Nanobody design against a Methylobacterium DUF6894 domain-containing protein

This site mixes two kinds of chemistry. Hydrophobic side chains from the target's strands and a helix lie among charged groups and exposed backbone, so a binder has to cover the nonpolar surface while finding partners for the polar atoms it takes out of water. The target is a DUF6894 domain-containing protein from an unclassified Methylobacterium, possibly one domain of it, and the binder is a 122-residue nanobody. All structures and binding outcomes here are computed, and none is measured.

Target sequence: MRFHFDLTDGRTTMSDVKGAEAADLGQAIDQAELVIEELRGAGELLDVDGPWDLLIRDAEGRVLHRMPVVRTD

Starting nanobody: QVQLQESGGGLVQAGDSLRLSCTTSGSISGINGYGWFRQAPGEEREFGASINRRDYVVYADSVKGRFTISRDNAKNTVYLQMNSLKAEDTAVYYCAAGADSSRSEKGSADYWGQGTQVTVSS

Predicted complex (target, then binder):
């Protein structure tokens, strides 16, 4: 199944166009943690903006899960 | 250093489509984000769209649903597909690149192109 891992601070949404394959939502949640760390390493989650949430969407755009992105910098 | 070269601008009619290209060269290993900004005469430069290394995208509300940003890593090129163009889209369009996605209202990109003119007549 393909899941998309969007990030939002309530005003701006960074949209995951490609998404990633996972067998189910549980595996997608595990992948979401890796996505967060990858974006941190790229400098995309700097503390300039407010708190971020990660949204896991299915291929039809339905939000299946929401998780806070904890700031570590 | 990084060099950015825009192309694809021109004169079109309202409702037309146009695709801008931005070719990157130089020491690109430190670049994590690309963006398109635009500046109409007498206006401040405004954010249009951005894309990062993971192909995450952000759009300004004024262009969302009409413009699409994309990348082709094999060609070191970033594209802006502009559909349903309106007279208010008339501007000089700038390609930008930097260590982050250039998604901020500050326009904090490290490198900028020279710009390409897009003119939309009614």
């Amino acid at each position: 199944m393909r899941f998309h891992f969007d990030l939002t601070d309530g005003r701006t949404t960074m949209s995951d166009v490609k998404g990633a394959e996972a067998a189910d939502l549980g595996q997608a949640i595990d992948q979401a943690e890796l996505v967060i760390e990858e974006l941190r390493g790229a400098g995309e989650l700097l503390d300039v903006d407010g708190p971020w949430d990660l949204l896991i969407r299915d291929a039809e755009g339905r939000v299946l899960h929401r998780m806070p992105v904890v700031r570590t910098d | 250093q990084v060099q950015l070269q825009e192309s694809g601008g021109g004169l079109v009619q309202a409702g037309d489509s146009l695709r801008l290209s931005c070719t990157t060269s130089g020491s690109i290993s430190g670049i994590n984000g690309y963006g398109w900004f635009r500046q109409a005469p007498g206006e401040e430069r405004e954010f249009g769209a951005s894309i990062n290394r993971r192909d995450y995208v952000v759009y300004a509300d004024s262009v969302k649903g009409r413009f699409t940003i994309s990348r082709d890593n094999a060609k070191n090129t970033v594209y802006l597909q502009m559909n349903s163009l309106k007279a208010e889209d008339t501007a000089v369009y700038y390609c930008a690149a930097g260590a982050d996605s250039s998604r901020s209202e500050k326009g904090s990109a490290d490198y900028w192109g020279q710009g390409t003119q897009v003119t939309v007549s009614s």

Numbering runs sequentially along each chain, without an antibody scheme. In the starting model, the binder's CDR2 lies along a target strand: V57 forms a backbone hydrogen bond with target S15, flanked by Y56 and V58. Binder R54 makes salt bridges to target D16 and E38, and binder D55 to target K18. CDR1 and CDR3 reach target A42, E44 and M14. Every change below is in the binder.

1. G98A/D100G/E105W is predicted to strengthen binding over the starting design. Within CDR3, position 98 has no lasting contact either way, and position 100 moves from grazing target G43 to grazing A42. E105 made no stable contact, whereas the tryptophan rests against target T12 and W52. The added packing may help, as may removing two negative charges near an acid-rich surface, but the effects cannot be separated. All three changes are carried forward.

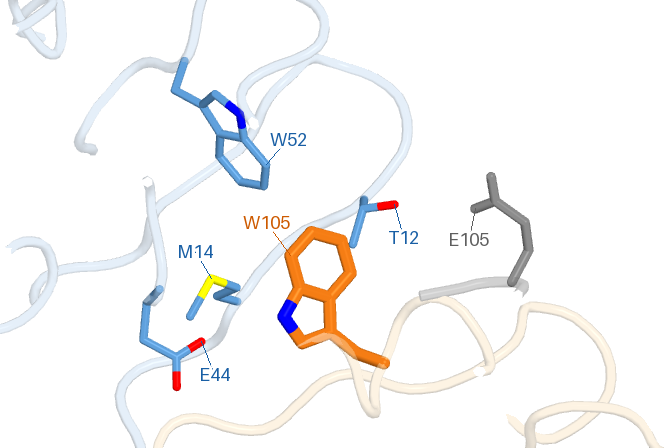
E105W near target T12, M14, E44 and W52, with the old binder laid onto the new pose, the old side chain gray, the new one orange and target residues blue. Throughout, dashed lines are the polar contacts of just the one model drawn; the text counts only contacts that most of the models share.

2. For G33A/R103S/S104R, the prediction is a large improvement on the best design so far. Position 33 in CDR1 and position 104 in CDR3 hold no contact before or after. R103, by now only brushing target D47, becomes a serine that brushes D49. These contacts do not explain the gain, which might come from loop shape. The changes are kept, and this becomes the best design so far.

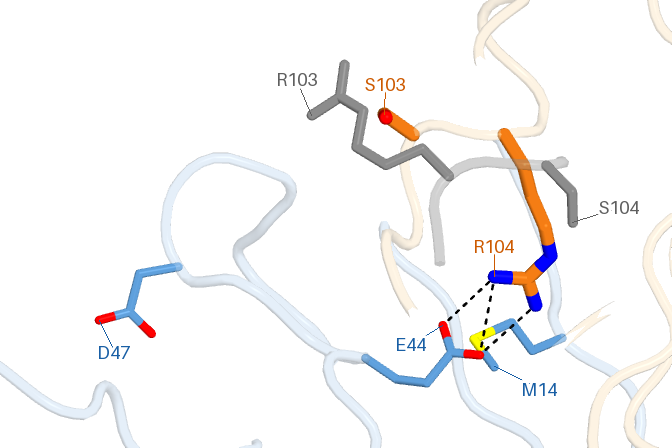
R103S and S104R, with target M14, E44 and D47.

3. With D55N/Y56H/R104L, the modelled interaction is severely undermined, and no reliable pose emerges. Binder D55 had a salt bridge to target K18, which neutral asparagine cannot form. Binder Y56 hydrogen-bonded to the backbone of target F5 and packed against F5, L7, M14, S15, D16 and L39; histidine is shorter and more polar. R104 had no stable contact, so the CDR2 changes are the likelier cause. The variant is dropped.

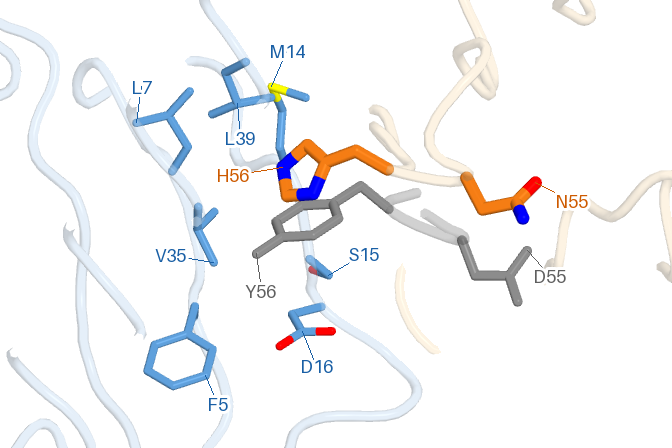
Y56H and D55N, with target F5, L7, M14, D16 and L39.

4. The N52Y/V57T/S103R variant shows a large predicted loss against the best design so far, and its placement is uncertain. A bulky ring replaces binder N52, which hydrogen-bonded to target E44. Threonine at 57 can still pair through its backbone, but brings a hydroxyl where valine packed on target S15 and V17. Position 103, barely in reach of target D49, regains its original arginine. Either CDR2 change could be responsible, and none of the three is kept.

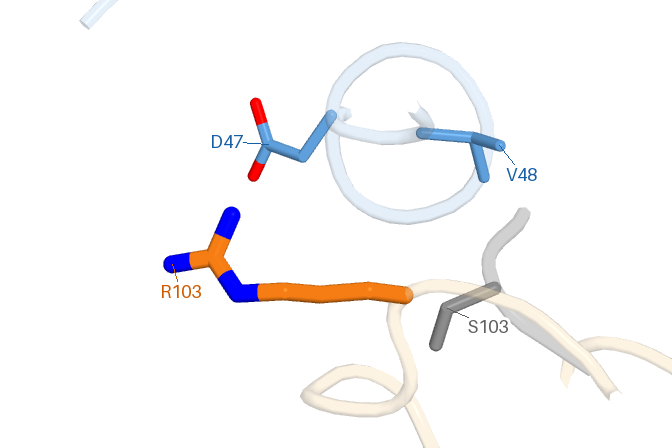
S103R, with target D47 and V48.

5. Next is D55N/Y56H/S102I, which is expected to hurt binding badly. Again there is no dependable pose. Binder S102 only skimmed target E44. The same CDR2 pair has now fared poorly with different CDR3 partners, suggesting that the salt bridge, the tyrosine or both matter. The variant is set aside.

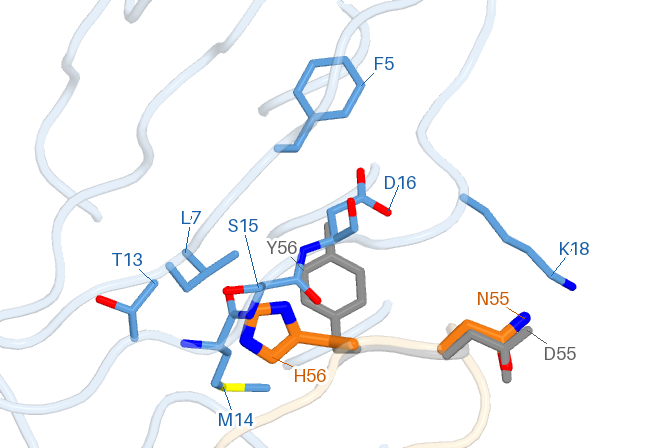
Y56H and D55N laid onto the earlier design's pose, with target F5, L7, M14, D16 and K18.

6. Y56M/G100R/W105G greatly weakens predicted binding. Methionine retains most of the tyrosine's packing, but loses target S15 and the hydrogen bond to F5. R100 grazes target G41, A42 and G43, where glycine held no contact. Position 105 has no lasting contact either way, as W105 no longer holds its earlier packing in the best design so far. The pose shifts: binder F37 and F47 meet target L45, and binder N32 bonds to the backbone of target G43. Hydrophobic contact alone may not be enough at 56, though the other changes could cause the shift. It is not adopted.

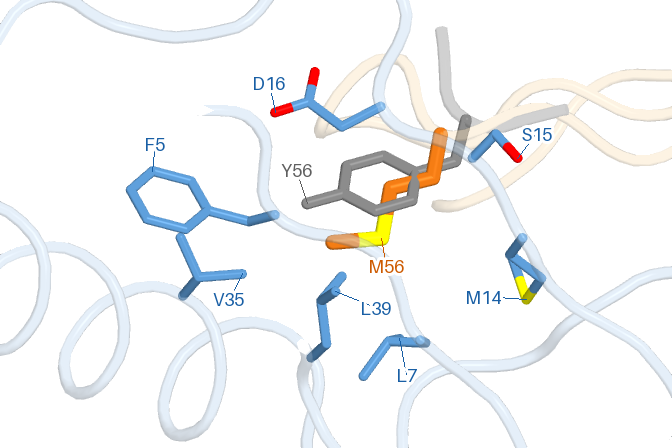
Y56M, with target F5, L7, M14, S15 and L39.

7. For V58A/R104S/W105F, the prediction is a regression from the best design so far. Binder V58 packed against target M14, while the smaller alanine only brushes T12 and T13. Neither CDR3 position has a stable contact before or after. Lost cover over the methionine is the simplest reading, although a loop effect remains possible. The changes are discarded.

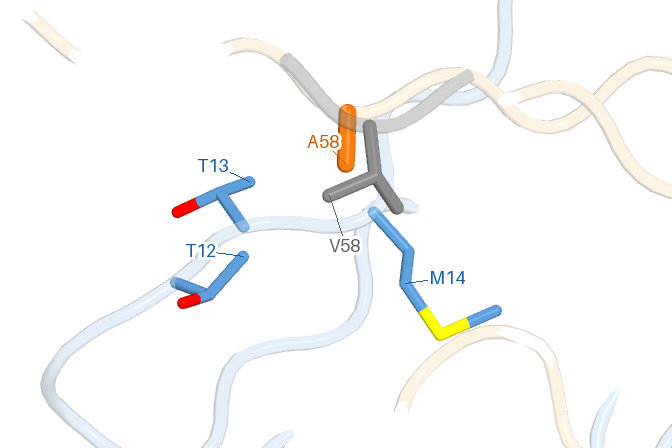
V58A, with target T12, T13 and M14.

8. Y56W/V58L/S101Y strongly undermines the computed interaction, leaving no trustworthy pose. Binder Y56 and V58 both lay against target M14, and S101 lightly touched G43 and E44. All three replacements are larger, so crowding is plausible, and tryptophan also lacks the tyrosine's hydroxyl. None is retained.

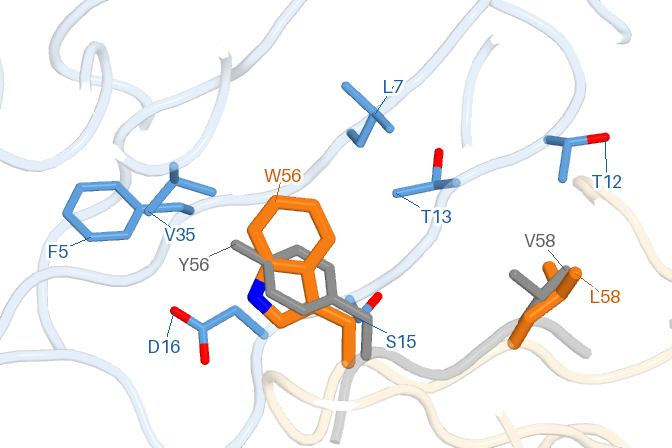
Y56W and V58L, with target F5, L7, T13, S15 and V35.

9. The modelled result for Y56N/V58T/W105S is a heavy loss against the best design so far, without a settled pose. Asparagine cannot span the surface that binder Y56 covered, and threonine makes the neighbor of target M14 more polar. W105 had no steady partner. Weaker hydrophobic packing is the probable cost, and the variant is dropped.

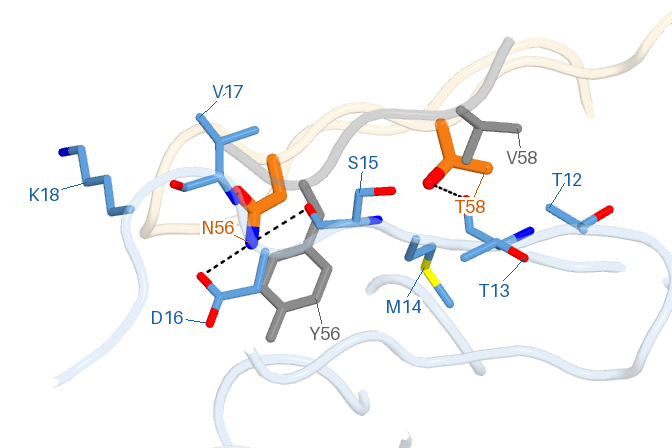
Y56N and V58T, with target T12, M14, S15 and D16.

10. Y56S/A99V/S101T is expected to hurt binding greatly, and the binder cannot be placed with confidence. Serine keeps a hydroxyl but lacks the ring that reached target F5, L7 and L39. Binder A99 and S101 only skirted target A42, G43 and E44. Losing the ring is the leading suspect, and the changes go no further.

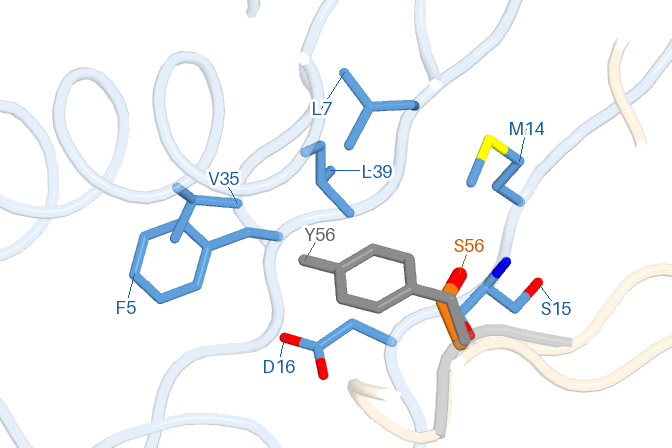
Y56S laid onto the earlier design's pose, with target F5, L7, M14 and L39.

11. N52Q/S102A/R104H sharply weakens predicted binding. The longer glutamine loses asparagine's hydrogen bond to target E44 and merely grazes M14, while A102 gives up serine's faint touch on E44. H104, unlike the arginine, hydrogen-bonds to target D9 and packs on T12 and W52. However, the unchanged binder Y56 loses target F5 and L39 as packing partners. The new CDR3 contacts apparently do not make up for a loosened CDR2, and the variant is not kept.

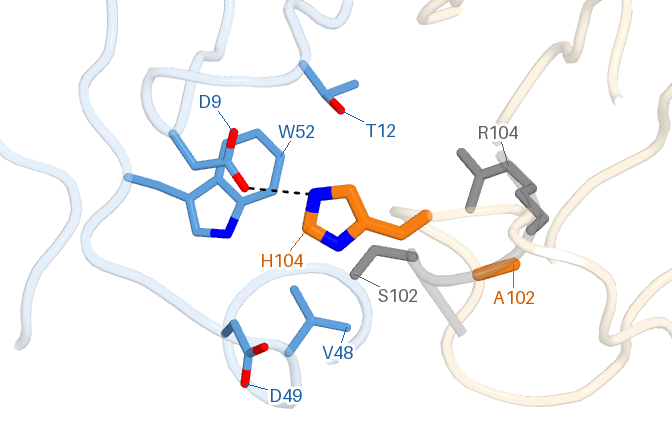
R104H and S102A, with the old binder laid onto the new pose beside target D9, T12, D49 and W52.

12. D55P/Y56R/S103E is a major predicted regression from the best design so far, with no credible pose. Proline removes the charge that paired with target K18 and constrains the binder's backbone. Arginine brings a charge to the largely hydrophobic seat of Y56, and glutamate adds an acid where serine brushed target D49. Any of these could be costly, and none is carried forward.

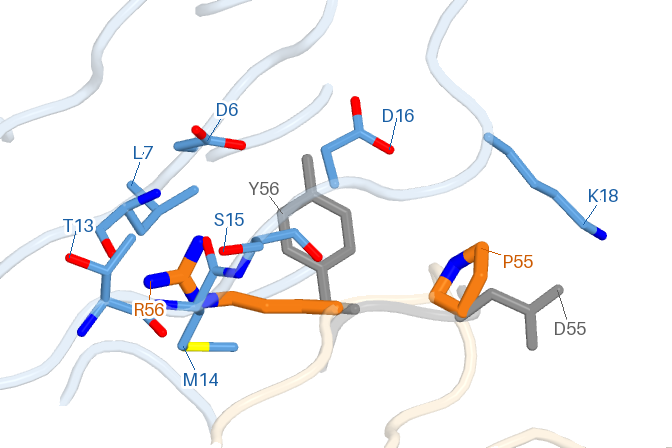
Y56R and D55P laid onto the earlier design's pose, with target L7, M14, D16 and K18.

13. With Y56W/G100T/K106R, the modelled interaction is much weaker. Tryptophan keeps most of the packing and adds target V35, but loses L7 and the hydrogen bond to F5. Position 100 remains without a lasting contact. Binder K106 had a salt bridge to target D49; the arginine instead bonds to T12 and sits near the like charge of R11. Binder N32 also loses its bond to target E44, and binder V57 its packing on target V17. The cost is probably shared, and the variant is discarded.

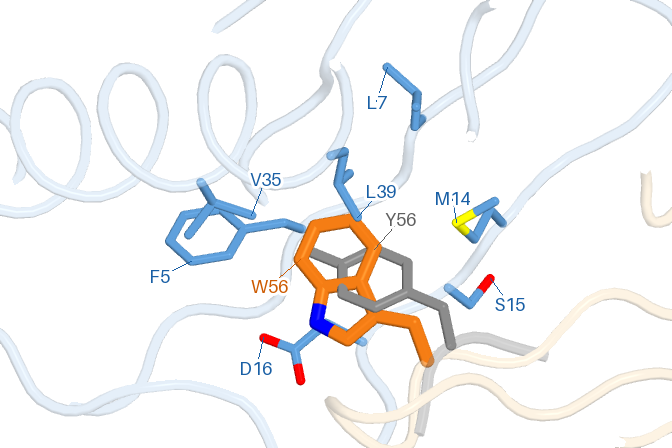
Y56W, with target F5, L7, M14, V35 and L39.

14. Y56N/V57T/S101G gives a large computed loss against the best design so far, and the pose is unresolved. Polar side chains replace both the binder's ring against target F5 and its valine against target V17. Glycine may also loosen CDR3 where serine grazed target G43 and E44. Reduced packing along the strand seems the likeliest explanation, and the changes are dropped.

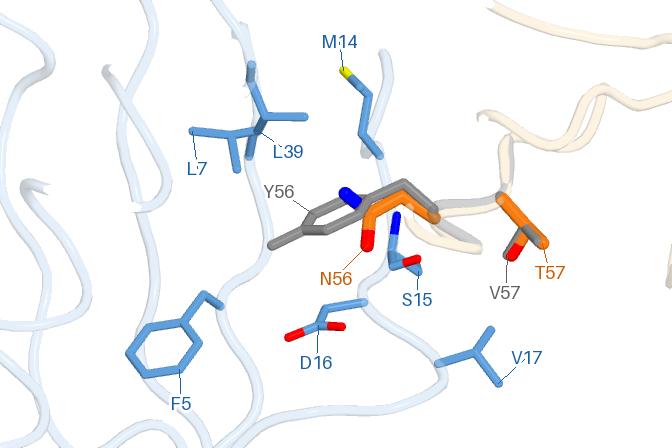
Y56N and V57T laid onto the earlier design's pose, with target F5, M14, S15, V17 and L39.

15. N32T/S101D/R104T is predicted to hurt binding severely. Binder N32 hydrogen-bonded to target E44, whereas threonine only brushes A42 and E44. D101 packs on target G43, bringing a negative charge near E44, and T104 grazes target D47 where arginine held no contact. Binder N52 also loses its bond to target E44, and Y56 its packing on target L7. Disrupted pairing with that glutamate plausibly explains much of the loss. The variant is set aside.

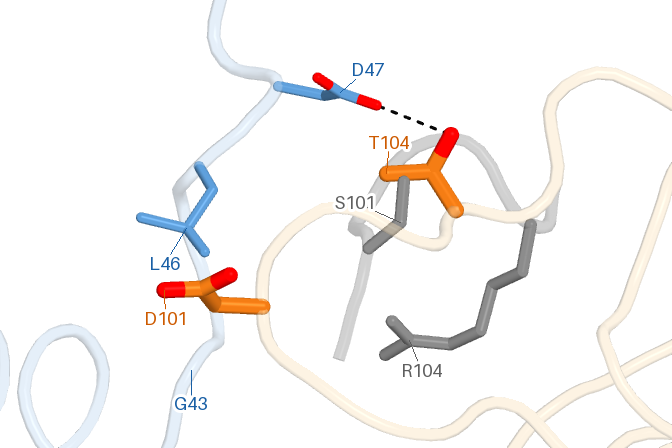
S101D and R104T, with the old binder laid onto the new pose beside target G43, L46 and D47.

16. V57I/V58H/S102M greatly weakens predicted binding and yields no reliable pose. Isoleucine adds bulk where the binder's valine met target S15 and V17, and histidine puts a polar ring where valine met target M14. Methionine replaces a serine that hardly reached target E44. The strand pairing may tolerate little extra bulk, but no change is isolated. None is kept.

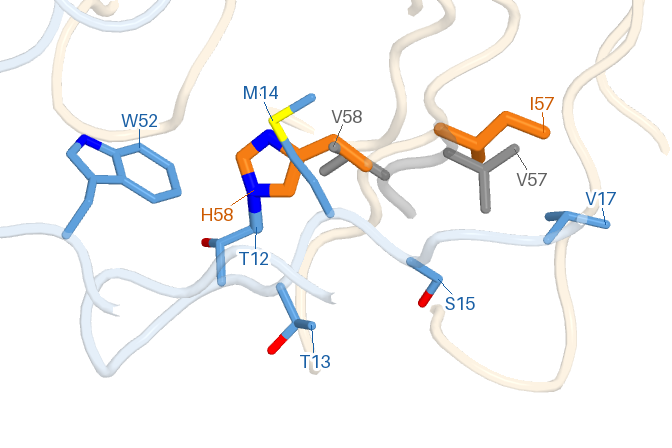
V58H and V57I, with target T13, M14, S15 and V17.

The best design overall is variant 2, carrying G33A/G98A/D100G/R103S/S104R/E105W. It is predicted to bind far better than the start, and its interface is modelled with confidence.

Final nanobody: QVQLQESGGGLVQAGDSLRLSCTTSGSISGINAYGWFRQAPGEEREFGASINRRDYVVYADSVKGRFTISRDNAKNTVYLQMNSLKAEDTAVYYCAAAAGSSSRWKGSADYWGQGTQVTVSS

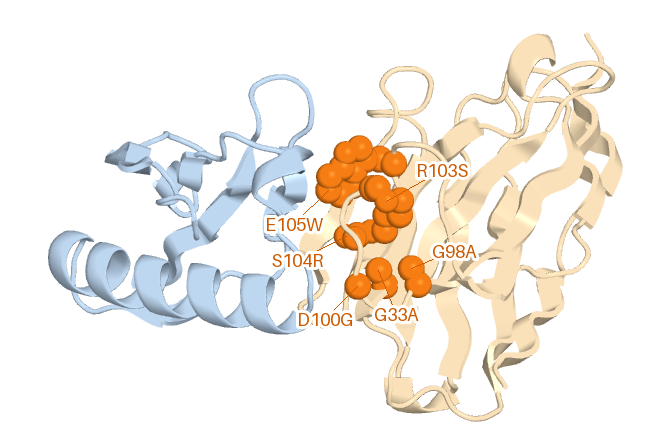
The final complex, with the target pale blue, the binder pale orange and the side chains that differ from the start as orange spheres.

The predictions favor an intact CDR2 laid along the target's strand. At its center is binder Y56, whose ring covers target F5, L7, M14 and L39 and which hydrogen-bonds to the F5 backbone. Every variant replacing it fares far worse, though always with other changes present. Beside it, compact hydrophobic valines are favored at 57, pairing with target S15 and packing on V17, and at 58, covering target M14.

Around this core, the models favor complementary charges: binder R54 with target E38, binder D55 with target K18, and binder K106 with target D49. The short amides of binder N32 and N52 both serve target E44. The predicted gains come from CDR1 and CDR3 changes that make little lasting contact, so their mechanism remains uncertain. The predictions argue against resizing the CDR2 core or making it more polar, breaking its salt bridge to K18, placing acids near target E44 or D49, and gaining peripheral contacts at the expense of the tyrosine's fit.